# Antibody contacts on a DUF721 domain

A surface that mixes hydrophobic side chains with charged ones poses a chemical problem: a binder must cover the oily patches without burying a charge that has no partner. The largely helical site on this DUF721 domain-containing protein from Acidobacteriota was such a surface, and the binder was an antibody Fv.

Target sequence: MPAALMELLRTTPLSVGKVGFAWRAVVGPAIERATSVKLEGDMLIVETTSPQWANEIRRSSATILMRLESFLGKDVVKSITVRRHHR

Starting Fv: VH: EVKLVESGGGLVQPGGSLTLSCATSGFTYDFGLMYWVRQTPEKRLEWVAYIFVFSGSTYYSDAVKGRFTISRDNAKNTLFLQMSRLKSEDTAVYYCAREGRLDIEYWGQGTSVTVSS VL: DVVMTQTPLSLPVSLGDQASISCRSSQSFLDSKGKNLLHWYLQKPGQSPKLLIYKVSNRVSGVPDRFSGSGSGTDFTLKISRVEAEDLGVYFCSQEGLDPQLTFGGGTKLEIK

Co-folded model of the target and the binder:
């Protein structure tokens, strides 16, 4: 990810759009299109109907959190909870 | 800018082994999904294997499970497909493909594998 | 086990004709915004497949507006309003499942009569 884009994201105010943009930038479009995210307090809730993506996100959560910190700043997202969504 | 270049194809006998490589460049991130997809002589396209570049988790189609191994070398930006116990049904042009801003957007030129006596 | 069926397998046309290619899928996959994950590729002779249309109807940059995609659910169509020589080749529909296994249709060869 280009350093200039990361700096711009870090300095803008926290919003639903900023969280969504950071999510896609960290996990890529394949995961992003199969998920929805919201930040409740400092917990990022990730919903998906895909068992495979749910498992991949859980397996990768430490790395995802580290990269989200680069975009959103320290202490914004401290944990990730993956919920399987039934339509 | 984004380039994928496959190599390592050739003629091999049934039961033989071959390793394909896909050199990648122009990516500035270490996430995403990469595939090996093959095109049979009948021109049918079939996925072979994929890897999450981010975590290294790997997945295989039933046709190749237990015989092929997908892997990558992050330092060299290279994707590999190690093929063993090759069968005539594995004869195909093998493409590597990668997710971009559109889902699976980038394809290499392909490398040909022929399995025959 | 997703099955994708393209018709016709071969489509002979004269230059300037309209062409229509059908793709039917046994199962439908949607992204988180409700869009079908159905794509169209063109493979010209001697080349690799190239993405032409993504998510049913969105043309990739540089693709002429004579190409249009439509459909929903399990039935999809690619139309070419006025076929040109550069449009010849094999067209594939493709669908990506949420457990990202790619499935391709059998292909439709667009060729001159």
């Amino acid at each position: 990810m280009p350093a200039a884009l990361m700096e711009l994201l870090r300095t803008t105010p926290l919003s639903v759009g900023k969280v969504g943009f950071a999510w896609r930038a960290v996990v890529g479009p394949a995961i992003e299109r199969a998920t929805s995210v919201k930040l409740e307090g400092d917990m990022l809730i990730v919903e998906t109907t895909s068992p495979q993506w749910a498992n991949e996100i859980r397996r990768s959560s430490a790395t995802i959190l580290m990269r989200l910190e680069s975009f959103l700043g320290k202490d914004v997202v401290k944990s990730i909870t993956v919920r399987r969504h039934h339509r | 800018e984004v380039k994928l270049v496959e190599s390592g194809g050739g003629l091999v006998q049934p039961g033989g082994s071959l390793t394909l490589s896909c050199a990648t460049s122009g990516f500035t991130y270490d996430f995403g999904l990469m595939y090996w997809v093959r095109q049979t002589p009948e021109k049918r396209l079939e996925w072979v294997a994929y890897i999450f570049v981010f975590s290294g988790s790997t997945y295989y189609s039933d046709a190749v499970k237990g015989r092929f191994t997908i892997s990558r070398d992050n330092a060299k930006n290279t994707l590999f497909l190690q093929m063993s116990r090759l069968k005539s049904e594995d004869t195909a042009v093998y493409y590597c493909a990668r997710e971009g801003r559109l889902d699976i957007e980038y394809w290499g030129q392909g490398t040909s594998v022929t399995v025959s006596s | 086990d997703v099955v994708m069926t393209q018709t016709p397998l071969s489509l002979p046309v004269s230059l300037g004709d309209q062409a229509s290619i059908s793709c039917r899928s046994s199962q439908s996959f949607l992204d988180s915004k409700g869009k079908n994950l159905l794509h169209w590729y063109l493979q010209k002779p001697g080349q690799s497949p190239k993405l032409l249309i993504y998510k049913v109807s969105n043309r990739v940059s540089g693709v002429p507006d004579r190409f249009s995609g439509s459909g929903s659910g399990t039935d999809f169509t690619l139309k070419i309003s006025r076929v040109e020589a550069e449009d010849l080749g094999v067209y594939f529909c493709s669908q990506e499942g949420l457990d990202p296994q790619l499935t391709f249709g059998g292909g439709t060869k667009l060729e001159i009569k």

Binder residues carry H: or L: for the heavy or light chain, and target residues have no prefix. Numbering is sequential along each chain. All structures and effects on binding were computed, not measured. Each trial altered the baseline, meaning the best design up to that point.

## CDR-H2 and the surrounding loops

Trial 1, H:S57N, gave a poorer predicted binder. H:Ser57 in CDR-H2 had hydrogen-bonded to Arg59, and the variant could not be placed reliably on the target. Asparagine can also form hydrogen bonds, but its longer reach may have suited this spot less well.

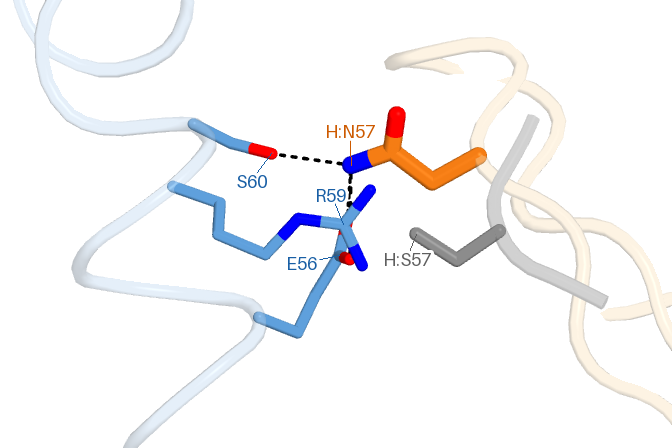
H:S57N near Glu56, Arg59 and Ser60, with the old side chain gray, the new one orange and target residues blue. Only one of the repeated predictions is pictured each time, with dashes for its possible hydrogen bonds; a bond that most other predictions lack is treated as absent in the text.

In trial 2, H:S55P with L:D99A weakened the modelled interaction. H:Ser55 had hydrogen-bonded to Glu56, while L:Asp99 in CDR-L3 had rested against Gln52. Proline lacks the hydroxyl and restricts the backbone, and alanine offers less surface. Either could have mattered, and the resulting pose was uncertain.

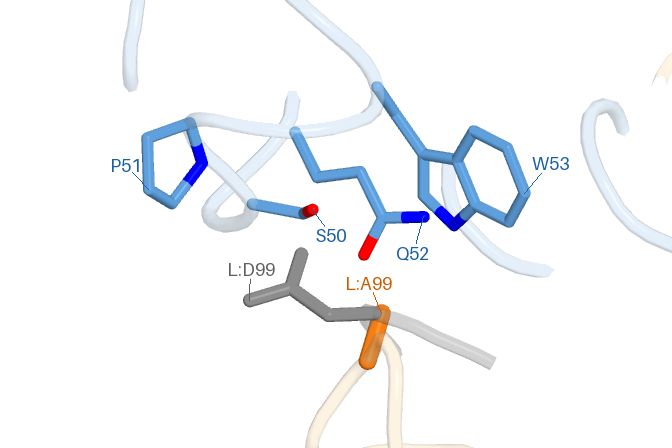
L:D99A beside Ser50, Gln52 and Trp53.

Trial 3 combined H:F31L and L:S32D, producing a far poorer predicted binder. H:Phe31 in CDR-H1 had packed against Val27. L:Ser32 in CDR-L1 had touched Thr35 and hydrogen-bonded to its backbone. No dependable pose emerged to distinguish the loss of a ring from the arrival of a charge.

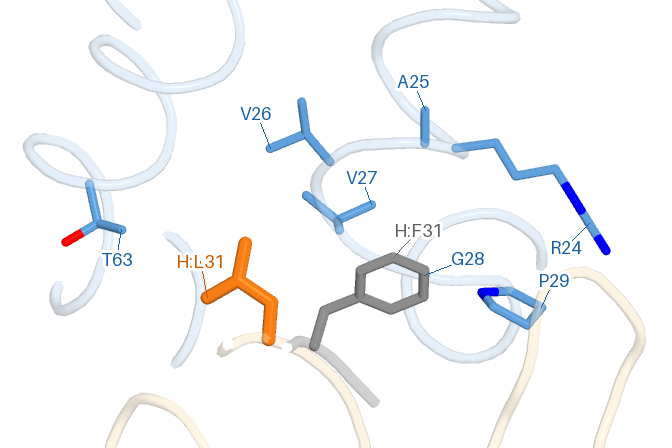
H:F31L and the target stretch from Arg24 to Pro29.

With H:F52V and H:E99N in trial 4, the modelled interaction got weaker. H:Phe52 had lain against Trp53 and Glu56, and H:Glu99 in CDR-H3 against Ala30. The pair shrank a hydrophobic side chain and removed a negative charge, but their separate effects were unknown, as was the variant's placement.

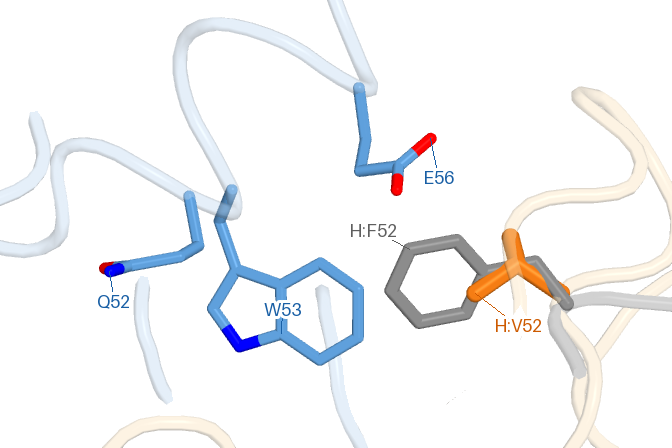
H:F52V near Gln52, Trp53 and Glu56.

## CDR-H3 and CDR-L3

Trial 5, H:R101Y, left predicted binding about the same. H:Arg101 had only grazed Arg24 and Pro29, whereas the tyrosine formed a backbone hydrogen bond to Arg24. Elsewhere, H:Leu33 reached Ala30, H:Phe52 reached Ile31 and H:Tyr59 bonded to Glu56, while L:Leu98 lost its backbone hydrogen bond to Ser50. The rearrangement brought no clear advantage, and the baseline stayed.

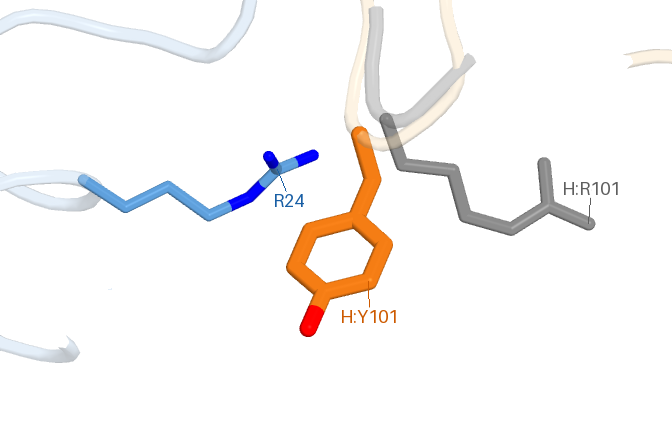
H:R101Y next to Arg24.

L:P100Q made trial 6 a poorer predicted binder. L:Pro100 in CDR-L3 had packed on Trp53. Glutamine's contacts could not be established, but a longer, polar side chain may have fitted badly beside the indole ring.

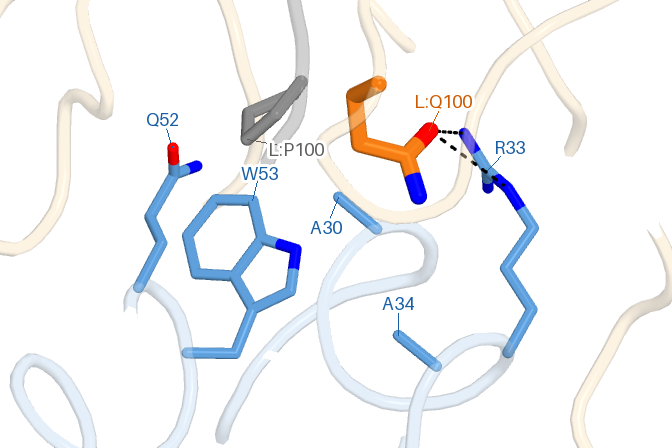
L:P100Q among Ala30, Gln52 and Trp53.

In trial 7, L:L98V made the modelled interaction much weaker. L:Leu98 had made a backbone hydrogen bond to Ser50, which valine could in principle retain. Branching closer to the backbone may have disturbed the loop or its packing, although no reliable pose was available to show this.

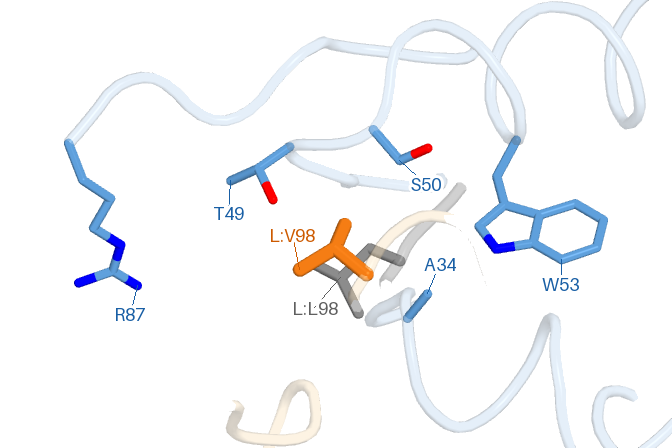
L:L98V near Ala34, Ser50 and Trp53.

## Aromatic positions in CDR-H1 and CDR-H2

Trial 8, H:F52K, yielded a far poorer predicted binder, with no settled placement. The phenylalanine had covered Trp53 and Glu56. Lysine might have paired with the glutamate, but the cost of bringing a charge against the tryptophan plausibly outweighed any such attraction.

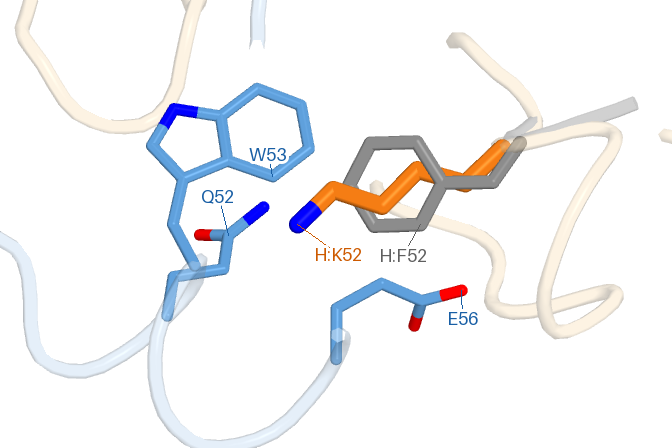
H:F52K laid onto the earlier design's pose, near Gln52, Trp53 and Glu56.

H:F31Y and H:S57R together, in trial 9, greatly weakened the modelled interaction. A hydroxyl was added to the ring that had packed on Val27, and a large cation replaced the serine that had bonded to Arg59. Burial of the hydroxyl or repulsion between the arginines could have contributed, but the pose was too uncertain to tell.

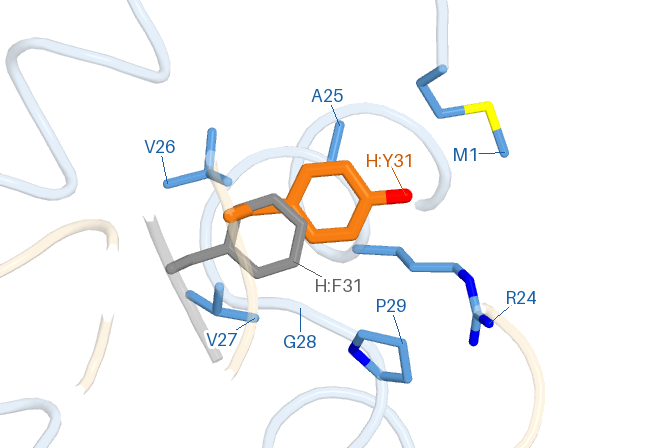
H:F31Y near Ala25, Val27 and Pro29.

## CDR-L1 and CDR-H2

Trial 10 paired H:Y59N with L:D31F and gave a better predicted binder. H:Tyr59 had packed on Gln52, while the asparagine held no consistent contact. L:Asp31 had merely brushed Arg33, and the phenylalanine packed on Ala34. H:Phe31 also reached Ile64, and H:Ser55 bonded to Arg59. New hydrophobic coverage was a plausible cause, though neither substitution was tested alone. Both entered the baseline.

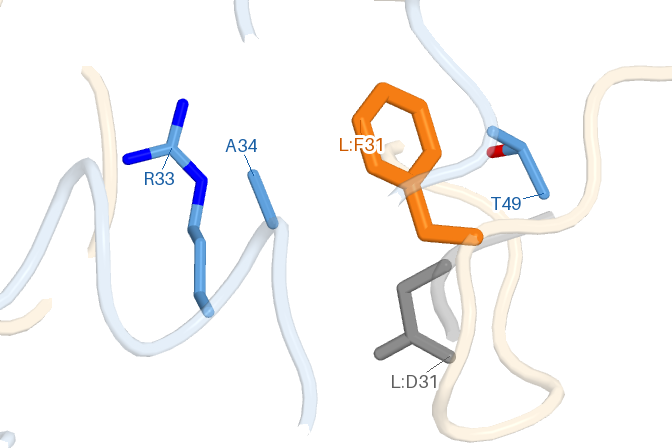
L:D31F near Arg33, Ala34 and Thr49, with the old binder laid onto the new pose.

In trial 11, H:F52V with H:N59Y strengthened the modelled interaction. H:Phe52 had spanned Gln52, Trp53 and Glu56, whereas valine touched only Trp53. Unlike the asparagine, the restored H:Tyr59 packed on Gln52 and hydrogen-bonded to Glu56. The pose shifted: H:Phe31 moved from Val27 and Ile31 to Ala25 and Gly28, H:Tyr29 left Pro29, and H:Asp30 gained a backbone hydrogen bond to Arg67.

Both substitutions were carried forward. Valine had also appeared in trial 4, so its effect may have depended on the accompanying residues.

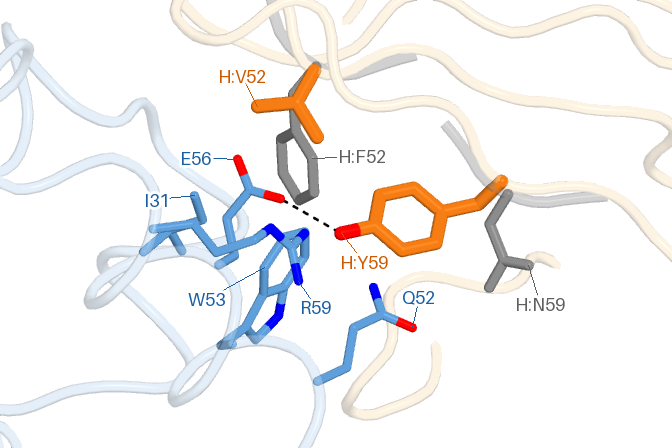
H:F52V and H:N59Y near Gln52, Trp53 and Glu56, with the old binder laid onto the new pose.

Trial 12, H:F54Y with H:S57R, was a poorer predicted binder. Tyrosine kept H:Phe54's packing on Val27, Ser60 and Ile64, lost Ile31, and added a hydrogen bond to Glu56 and a backbone one to Arg67. Arginine replaced the serine's hydrogen bond to Glu56 with a salt bridge and bonded to Ser60 and the Arg59 backbone, but sat close to Arg59's positive charge.

Although CDR-H3 gained backbone bonds to Arg33, H:Asp30 lost its salt bridge and hydrogen bond to Arg67. That loss and the charge repulsion may have outweighed the additions.

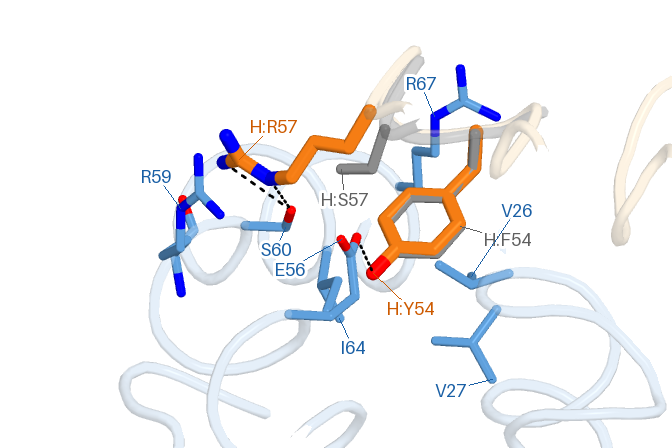
H:F54Y and H:S57R near Val27, Glu56, Arg59, Ser60 and Arg67.

## The heavy-chain rim and CDR-L3

H:R101D, in trial 13, made little difference to the modelled interaction and was not kept. Arginine and aspartate made the same backbone hydrogen bond to Arg24. Together with trial 5, this suggested that side-chain identity mattered little here.

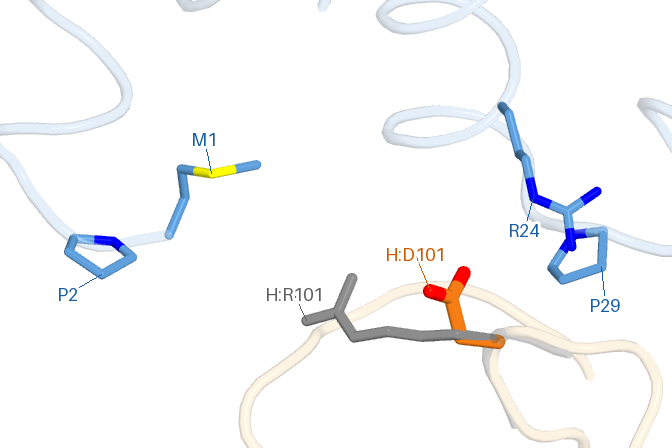
H:R101D near Arg24 and Pro29.

Trial 14 introduced H:T28R and H:S57Y, and the result was a far poorer predicted binder. H:Thr28 in CDR-H1 had shared a backbone hydrogen bond with Met1, while arginine found no stable partner. Tyrosine packed on Glu56 and Arg59 but gave up the serine's hydrogen bond to Glu56.

Some packing was gained around Gln52, Trp53 and Glu56. However, L:Phe31 left Arg33, and L:Leu98 and L:Asp99 lost hydrogen bonds to Trp53 and Ser50, respectively. Heavy-chain bulk may thus have unsettled the light chain's fit.

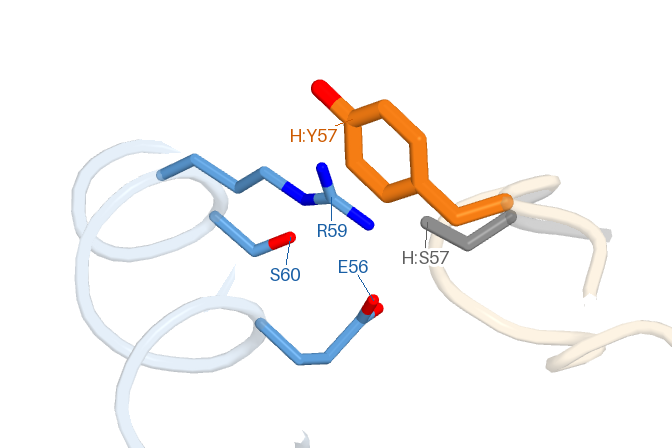
H:S57Y beside Glu56, Arg59 and Ser60.

The modelled interaction became much weaker with H:S55T and H:E99N in trial 15. H:Ser55 had bonded to Glu56. H:Glu99 had packed on Pro29 and Ala30, bonded to the Ala30 backbone and formed a salt bridge with Arg33. Asparagine could not supply that charge, and threonine added a potentially crowding methyl group. Without a trustworthy pose, both remained possible causes.

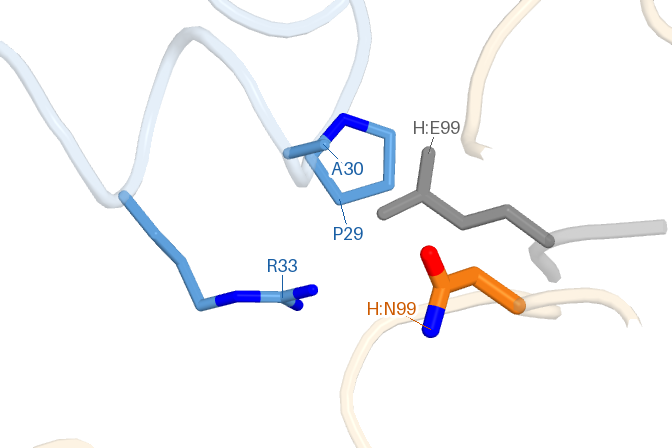
H:E99N near Pro29, Ala30 and Arg33.

Trial 16, L:P100A, produced a better predicted binder and became the baseline. Proline had packed on Ala30 and Trp53, which alanine only skimmed, so direct contacts did not explain the gain. Given the glutamine result on an earlier baseline, a small side chain may have let CDR-L3 settle more comfortably.

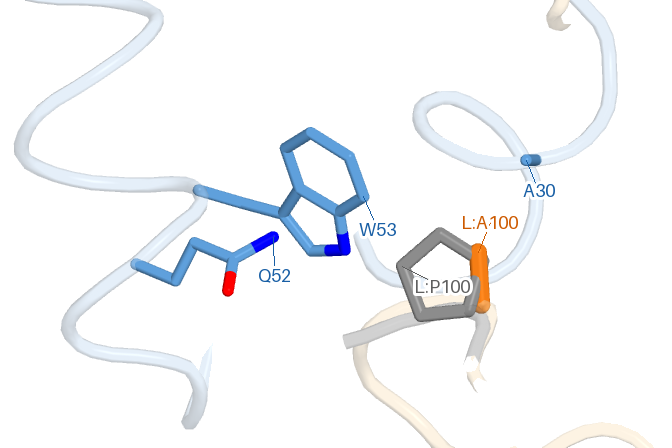
L:P100A near Ala30, Gln52 and Trp53.

## The interface as a whole

The best design came from trial 16 and differed from the start by H:F52V, L:D31F and L:P100A. It was a far better predicted binder than the starting Fv, with a confidently modelled interface.

Final Fv: VH: EVKLVESGGGLVQPGGSLTLSCATSGFTYDFGLMYWVRQTPEKRLEWVAYIVVFSGSTYYSDAVKGRFTISRDNAKNTLFLQMSRLKSEDTAVYYCAREGRLDIEYWGQGTSVTVSS VL: DVVMTQTPLSLPVSLGDQASISCRSSQSFLFSKGKNLLHWYLQKPGQSPKLLIYKVSNRVSGVPDRFSGSGSGTDFTLKISRVEAEDLGVYFCSQEGLDAQLTFGGGTKLEIK

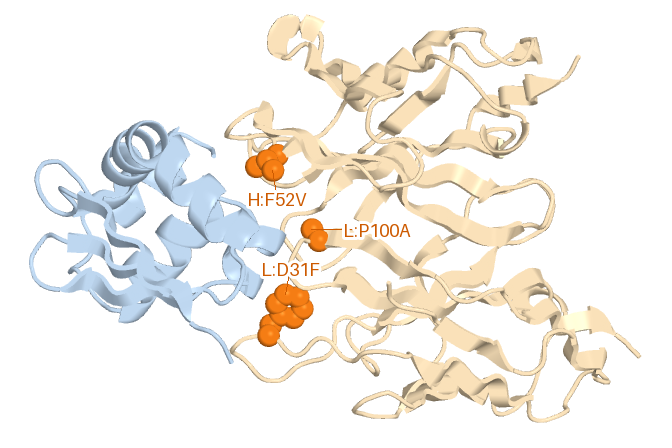
The final complex, with the target pale blue, the binder pale orange and side chains that differ from the start as orange spheres.

The predictions favored hydrophobic coverage bordered by matched polar groups. H:Phe31 covered Ala25, Gly28 and Pro29, and H:Phe54 covered Val27, Ser60 and Ile64. H:Tyr50 and H:Val52 met Trp53, while L:Phe31 and L:Leu98 packed on Ala34.

The target's arginines were served by acids: H:Asp30 for Arg67, H:Asp103 for Arg24, and H:Glu99, H:Asp103 and L:Glu96 for Arg33. Glu56 took hydroxyl partners from H:Ser55, H:Ser57 and H:Tyr59. Several of these residues were never varied alone, so their roles rested mainly on the modelled contacts.

The predictions also favored a small residue at L:100 and tolerated varied side chains at H:101. They argued against lysine at H:52, valine at L:98 and glutamine at L:100. Every variant that enlarged H:Ser57, replaced H:Phe31 or neutralized H:Glu99 was also a poorer predicted binder, though most carried a second substitution.